The target is an AraC effector-binding domain-containing protein from Filomicrobium.

Target sequence: MSVGLVYLRPKQITCTRVSGNGTVAARTAWQRIEAWLQRNAISGLVTTRYGLEFGPAMTESYHGNSYIACVEIDGIRKLPPLDDCPFDRLPGGAFARSRFVGPCAEISAAFASIQSHLAGTNHYAADRSRPLITIFLDPPDFSAPTTVKTDLLIPVATQSRNAA

Starting nanobody, numbered sequentially along the chain: QVQLVESGGGLVQAGGSLRLSCAASGRISSSYVMGWFRQAPGKERDIVAAIPLSGGDTYYADSVKGRFTISRDNAKNTVYLQMNSLKPEDTAVYYCNAGEWIPLDGDEPDSWGQGTQVTVSS

Predicted complex (target, then binder):
């Protein structure tokens, strides 16, 4: 298992949240946002697709388990409305990144495997206040055993610089 | 692609301070992270600290928090490691690395530089 440290900059995004967990919530979220993209003829402007999953501590803060499908769209300042869009910026910061190549249905298990592996190290502390992020390098497909290439990002505890 | 030069190591007494420099040249992206690593004899190379070139919060291994500070000079693509309150267990060869990611666990980059020796005497 290969794990690297990356920093993700905050990004302007559009998103949709579906309550629940696992593949059903993820499939529903992606179906909704892809239909919205198609309906507005902007699918070709999407630069990056992200999936967000929340841990137990964040579940308490967000009133339940949910999956969030997010898209970064090039060149558009105003977007048509999309149901249940809780925020417009992807949270950034430090993440542990591991490449996963496999079916989308296995992404949650892959996150758990990486987290279990990292929990056995003393030089690495999880940040439970930020979501798990999937960067989709191939289009997401939660309805089939299609292999997709993803980067799986697990938030890492960092130290803030003091304000000047 | 990216060329890295470490400098600033030396011999110092316990409790002392030392400042390491890592100058990067070649193809450098604003999405890159730069980090310091160290390897003591007979041990694996471990991450010490990391800083994003785009700006943001810094990362530190637990063993160095509060004693080491990583910083960068935006104009020179240079990253510094200020090491204070040095202990004999900080004795190691210190390396830097940079890229879209830097290693935390598992596969290593294709190459490392010579590094810079830090020796902390009792």
């Amino acid at each position: 298992m290969s794990v690297g440290l990356v920093y993700l900059r905050p990004k302007q995004i559009t998103c949709t949240r579906v309550s629940g967990n696992g593949t059903v919530a993820a499939r529903t979220a992606w179906q909704r946002i892809e239909a919205w993209l198609q309906r507005n003829a902007i699918s070709g402007l999407v630069t990056t697709r992200y999936g967000l999953e929340f841990g137990p501590a964040m579940t308490e803060s967000y009133h339940g388990n949910s999956y969030i499908a997010c898209v970064e769209i090039d060149g558009i300042r105003k977007l048509p409305p999309l149901d249940d869009c809780p925020f417009d910026r992807l949270p950034g910061g430090a993440f542990a990144r591991s490449r996963f190549v496999g079916p989308c249905a296995e992404i949650s298990a892959a996150f758990a495997s990486i987290q279990s592996h990292l929990a056995g190290t003393n030089h690495y502390a999880a940040d439970r206040s930020r979501p798990l992020i999937t960067i989709f390098l191939d289009p997401p497909d939660f309805s089939a055993p299609t292999t997709v290439k993803t980067d799986l990002l697990i938030p890492v505890a960092t130290q803030s610089r003091n304000a000047a | 692609q990216v060329q890295l030069v470490e400098s600033g190591g030396g011999l110092v007494q316990a409790g002392g301070s030392l400042r390491l420099s890592c100058a990067a040249s070649g193809r450098i992206s604003s999405s890159y992270v730069m980090g310091w690593f160290r390897q003591a004899p007979g041990k694996e190379r471990d991450i010490v600290a990391a800083i994003p070139l785009s700006g943001g919060d810094t990362y530190y291994a637990d063993s160095v928090k509060g004693r080491f500070t990583i910083s960068r000079d935006n104009a020179k693509n240079t990253v510094y490691l200020q090491m204070n309150s040095l202990k004999p267990e900080d004795t190691a060869v210190y390396y830097c690395n940079a890229g879209e990611w830097i290693p935390l666990d598992g596969d290593e980059p294709d190459s490392w530089g010579q590094g810079t020796q830090v020796t902390v005497s009792s």

All structures and binding outcomes here come from computed models of the complex, not from measurements.

We begin with T58N and G106R in the binder. T58, in CDR2, hydrogen-bonds to the backbone of target Q159, while G106, in CDR3, only grazes target M1 and S2. This mutant is predicted to perform far worse than the parent sequence, our best design so far. It has no reliable pose, and we cannot tell which edit is responsible.

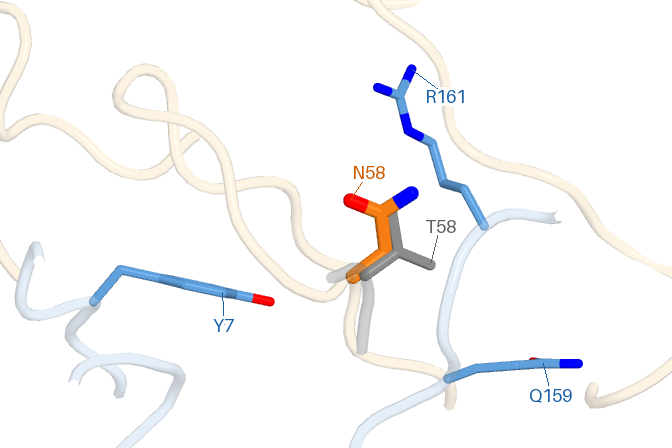
T58N on the parent's pose near target Y7, Q159 and R161, with the old side chain gray, the new one orange and the target blue. Here and below, any dashes link polar atoms that lie close in one sampled model; the text counts only contacts that most of the models share.

Next come G56W and W101Y. Binder G56, in CDR2, brushes target R161, and W101, in CDR3, rests on target G4. Predicted association is strongly disfavored relative to the parent sequence. No convincing complex emerges. Tryptophan may be too bulky for a glycine site, though either edit could be the cause.

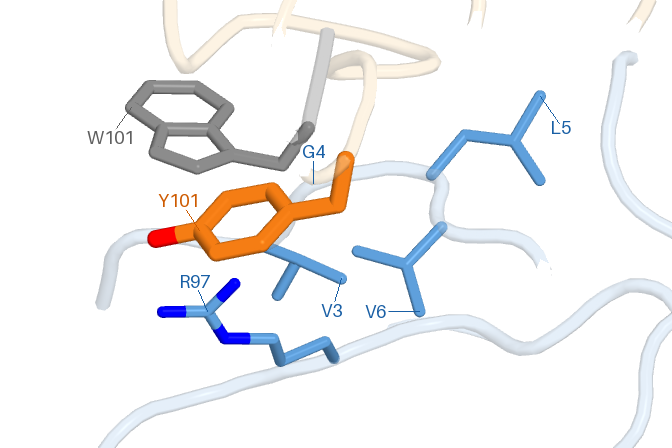
W101Y on the parent's pose, with target G4, L5, V6 and R97.

Now take T58L alone, replacing the binder threonine that hydrogen-bonds to target Q159. The expected result is an improvement in binding, so this becomes the parent sequence. Leucine gives up the side-chain hydrogen bond, keeps the backbone pairing with Q159 and packs against target R161, which binder I51 and P52 now engage too. Arginine has a long hydrocarbon stem, and leucine probably offers it a better nonpolar surface.

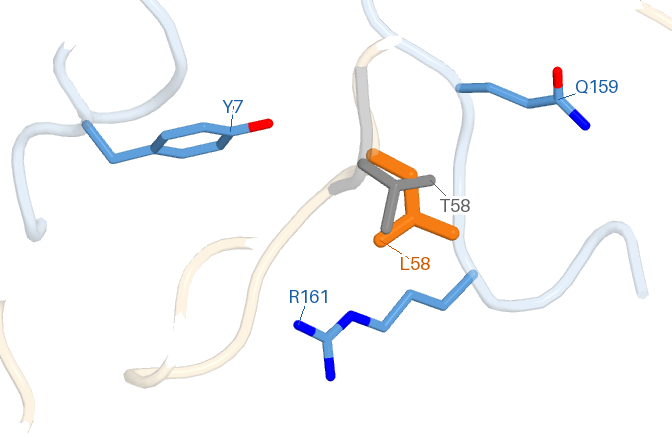
T58L beside target Y7, Q159 and R161.

Consider D57N with L104I. Binder D57 hydrogen-bonds to target Y7 and T158 and leans on Q159. Binder L104 pairs its backbone with target V3 and nestles against G4 and A96. The mutant fares far worse than the parent sequence in the prediction. Its pose is uncertain. Both edits look conservative, but one removes a charge and the other moves a branch closer to the backbone, and either might disturb a close fit.

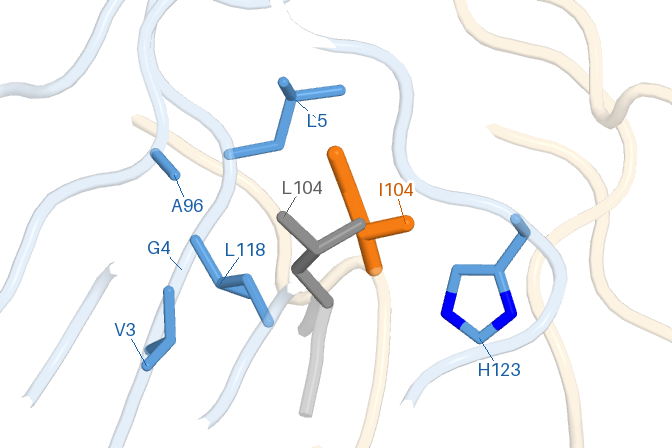
L104I on the parent's pose, among target V3, G4, L5 and A96.

We turn to V33Q and L58F. Binder V33, in CDR1, sits against target Y7, and L58 against target R161. Here the modelled association is disfavored relative to the parent sequence. Q33 reaches target V6 and the backbone of Y7, while F58 leaves Q159 and R161 for target L5, V6 and Y7. Binder I51, P52 and G56 also lose R161, which may outweigh the contacts gained.

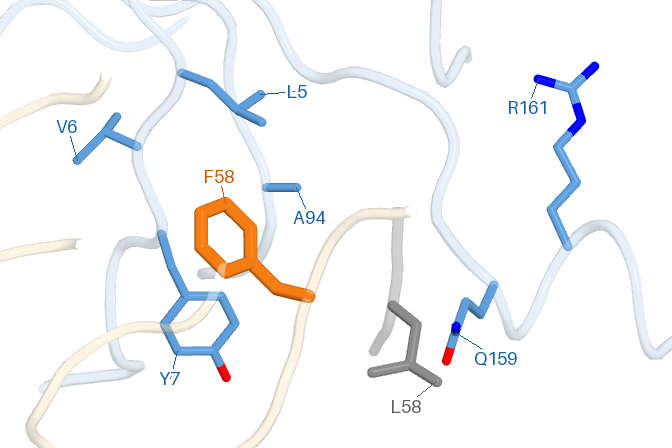
L58F with target L5, V6, Y7, Q159 and R161.

What about W101N, at the binder tryptophan lying on target G4? We would expect essentially no change in binding, and the parent sequence stays. Asparagine touches target V6 and hydrogen-bonds to the backbone of L5. The large ring appears dispensable, perhaps because a small polar contact compensates.

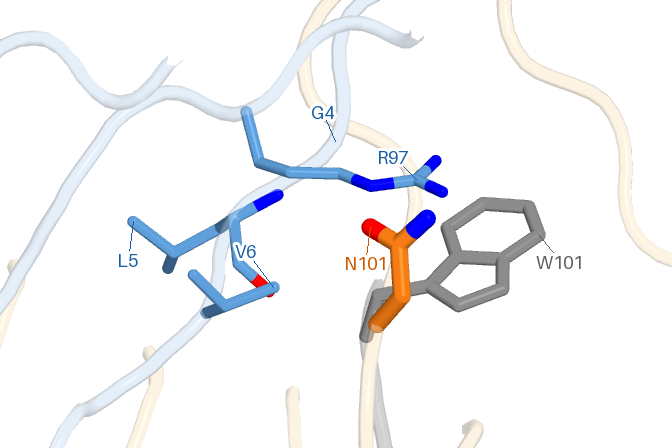
W101N near target G4, L5, V6 and R97.

The next mutant combines L58Y and W101Y, changing the binder's contacts with target Q159 and R161 on one side and G4 on the other. It is predicted to perform far worse than the parent sequence. The nanobody docks differently: Y58 has no stable partner, and Y101 lies among target V6, L8 and I135, hydrogen-bonding to R97 and D151. Those new contacts apparently cannot replace the original arrangement.

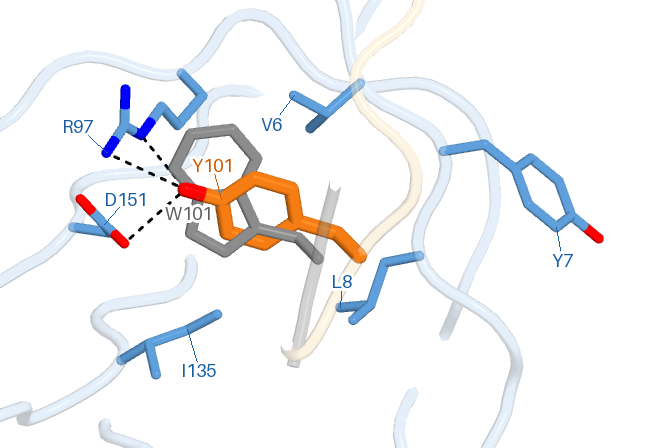
W101Y with target V6, L8, R97, I135 and D151, the old binder laid onto the new pose.

Now we try G56K and D57Y. The backbone of binder G56 hydrogen-bonds to target R161, and D57 bridges target Y7 and T158. Computed association is heavily disfavored relative to the parent sequence. The model finds no dependable placement. Lysine could repel R161, and tyrosine could crowd the space aspartate occupied.

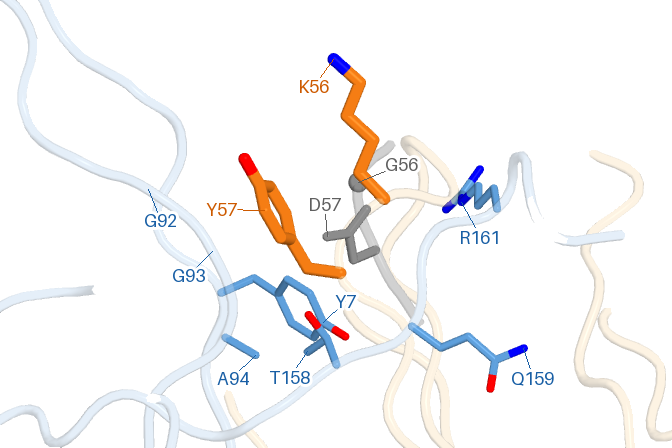
G56K and D57Y on the parent's pose, near target Y7, T158, Q159 and R161.

Then there are P52I and I102L. Binder P52 touches target Y7 and bonds through its backbone to R161, while binder I102 packs and pairs backbones with target L5. The predicted result is a large loss of binding. I52 contacts target Y7 and A94, but CDR2 loses hydrogen bonds to R161 and binder V33 leaves Y7. L102 keeps only the backbone pairing. Proline may shape the loop, and isoleucine may fit L5 better.

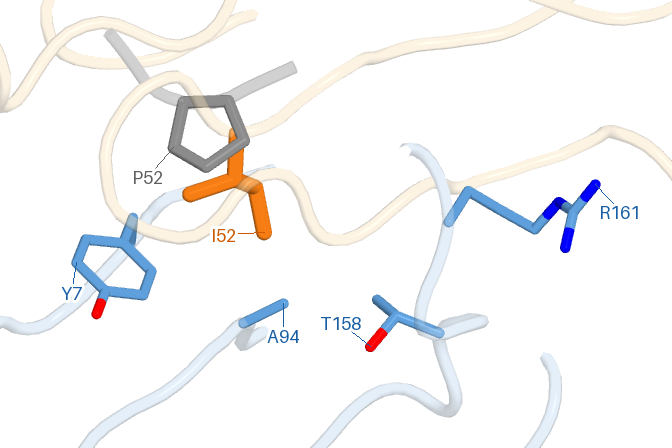
P52I with target Y7, A94, T158 and R161.

Take G106Y with D107E. Binder G106 skims target M1 and S2, and D107 hydrogen-bonds to that serine. In the model, this mutant does far worse than the parent sequence. No trustworthy pose appears. As with the earlier arginine, a large side chain replaces glycine 106, whose flexibility the loop may need, but neither replacement is tested alone.

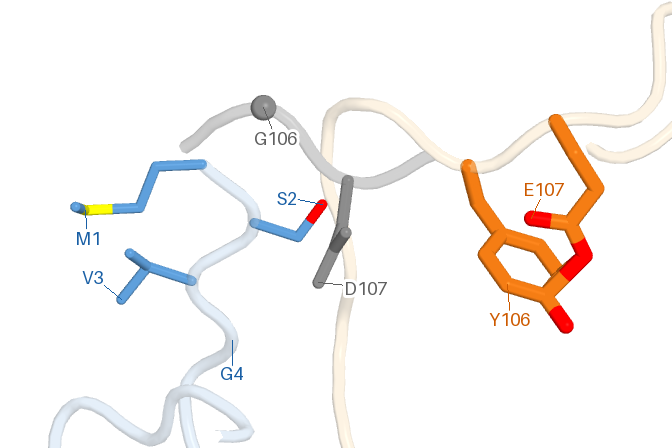
G106Y and D107E on the parent's pose, beside target M1, S2, V3 and G4.

Next we pair V33P with D105S. Binder V33 contacts target Y7, while D105 pairs backbones with target V3 and both touches and hydrogen-bonds to H117 in a helix. Predicted association is strongly disfavored relative to the parent sequence. The pose is unresolved. Proline could distort the backbone at 33, although this mutant cannot separate the edits.

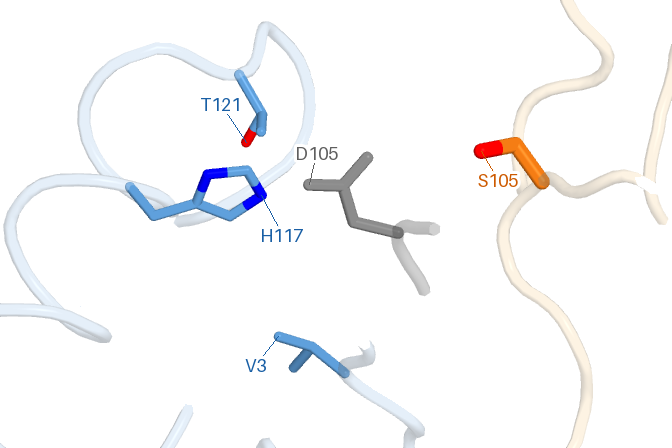
D105S on the parent's pose, with target V3, H117 and T121.

Now put W101N together with D105S, altering the binder residues that meet target G4, and V3 and H117, respectively. The expected result is better binding, and both edits enter the parent sequence. N101 rests on target V6, and S105 retains the hydrogen bonds to V3 and H117, so that link evidently needs no negative charge. Since W101N alone makes little difference, the gain probably comes from serine or the combination. Proline now looks the likelier problem in the previous mutant.

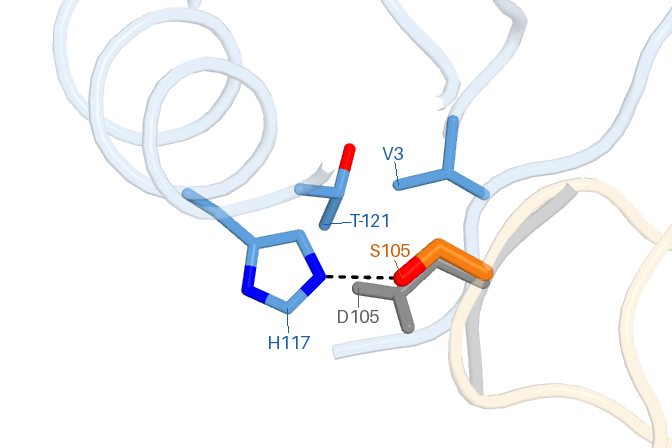
D105S beside target V3, H117 and T121.

S31N changes a binder CDR1 residue with no lasting target contact. It is predicted to perform on a par with the parent sequence, and is not kept. Both N31 and binder S30 now hydrogen-bond to target R9. Such bonds at the rim may gain little over bonds to water.

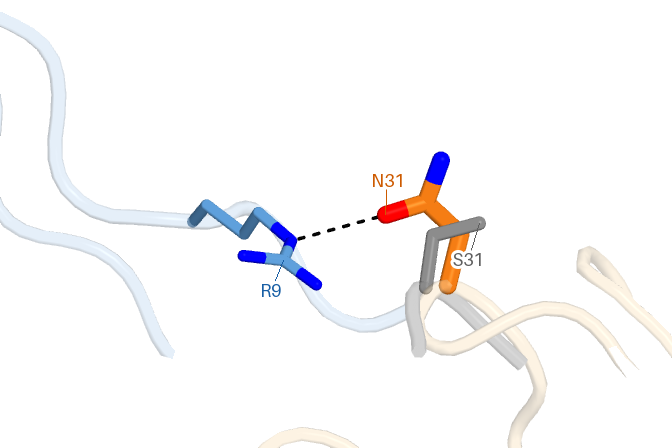
S31N with target R9.

Consider V33I and D107G, where the binder's valine lies against target Y7 and its aspartate against target S2. Modelled association is favored over the parent sequence, and we carry both edits forward. I33 covers target V6 as well as Y7, while G107 hardly reaches S2. Added nonpolar packing could explain the gain, as could a more flexible, less acidic CDR3.

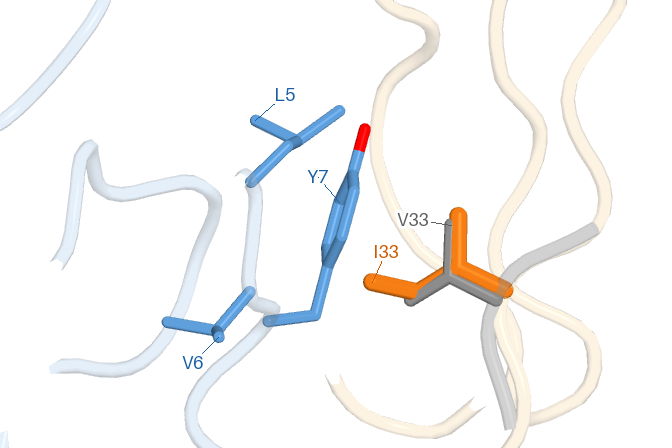
V33I with target L5, V6 and Y7.

We move to I102T and L104V. Binder I102 lies along target L5, and L104 sits among target V3, G4, A96, L118 and Y124. The prediction is a large loss of binding. No credible pose is found. Both side chains shrink and one becomes polar, which would plausibly leave this hydrophobic patch underfilled.

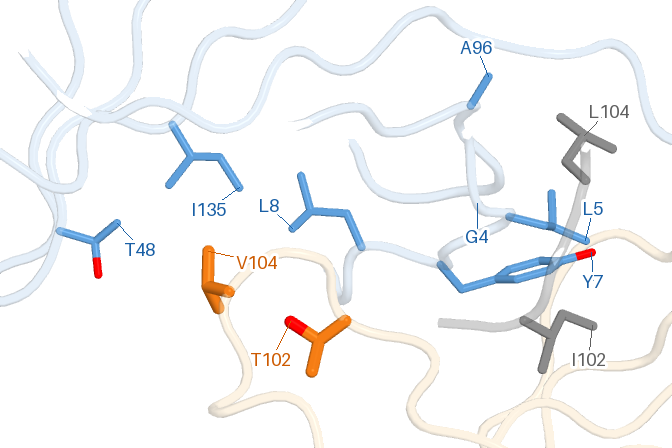
I102T and L104V on the parent's pose, with target G4, L5, Y7 and A96.

P103M replaces a binder proline that only lightly touches target V3 and G4. This mutant is predicted to perform far worse than the parent sequence. It has no settled pose, which those slight contacts do not explain. Proline probably holds its neighbors, I102 and L104, in position against the target strand.

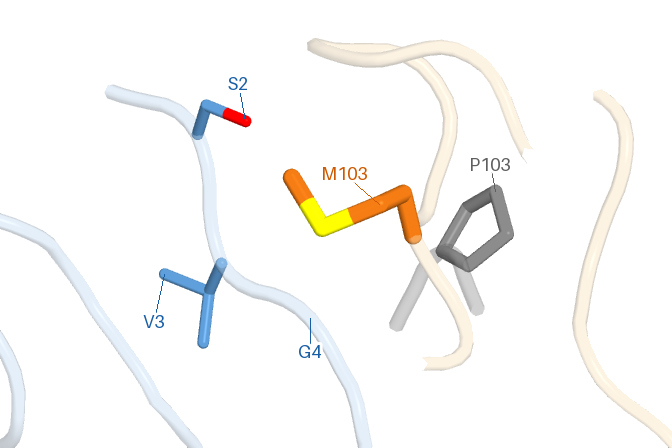
P103M on the parent's pose, near target S2, V3 and G4.

The best design overall carries V33I, T58L, W101N, D105S and D107G. It has a confidently modelled interface and is predicted to bind far better than the starting nanobody.

Its sequence is: QVQLVESGGGLVQAGGSLRLSCAASGRISSSYIMGWFRQAPGKERDIVAAIPLSGGDLYYADSVKGRFTISRDNAKNTVYLQMNSLKPEDTAVYYCNAGENIPLSGGEPDSWGQGTQVTVSS

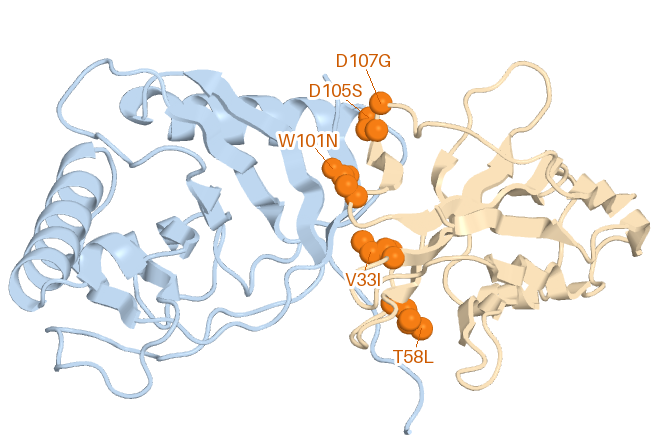
The whole final complex, with the target pale blue, the binder pale orange and the changed side chains as orange spheres.

So what does this target want? The predictions favor a binder that grips both the strand from target V3 to Y7 and the loop from target V156 to R161. Along the strand, binder I102, L104 and S105 provide backbone hydrogen bonds. The favored side chains are isoleucine at 102 against target L5, proline at 103 between them, and leucine at 104 reaching target A96, L118 and Y124. Serine at 105 suffices for target H117, asparagine serves at 101, and a branched nonpolar residue at 33 covers target V6 and Y7.

At the loop, the predictions favor leucine at binder 58, joining I51, P52 and G56 around target R161. Binder D57 links target Y7 and T158, with Y59 on target L5 and V156, and Y60 on Q159.

The models argue against replacing P103. More tentatively, since these edits come only in pairs, they disfavor aromatic rings at binder 58, bulk at 56 and 106, proline or glutamine at 33, tyrosine at 101, and changes to P52, D57, I102 or L104. Extra hydrogen bonds to target R9 bring no clear predicted benefit.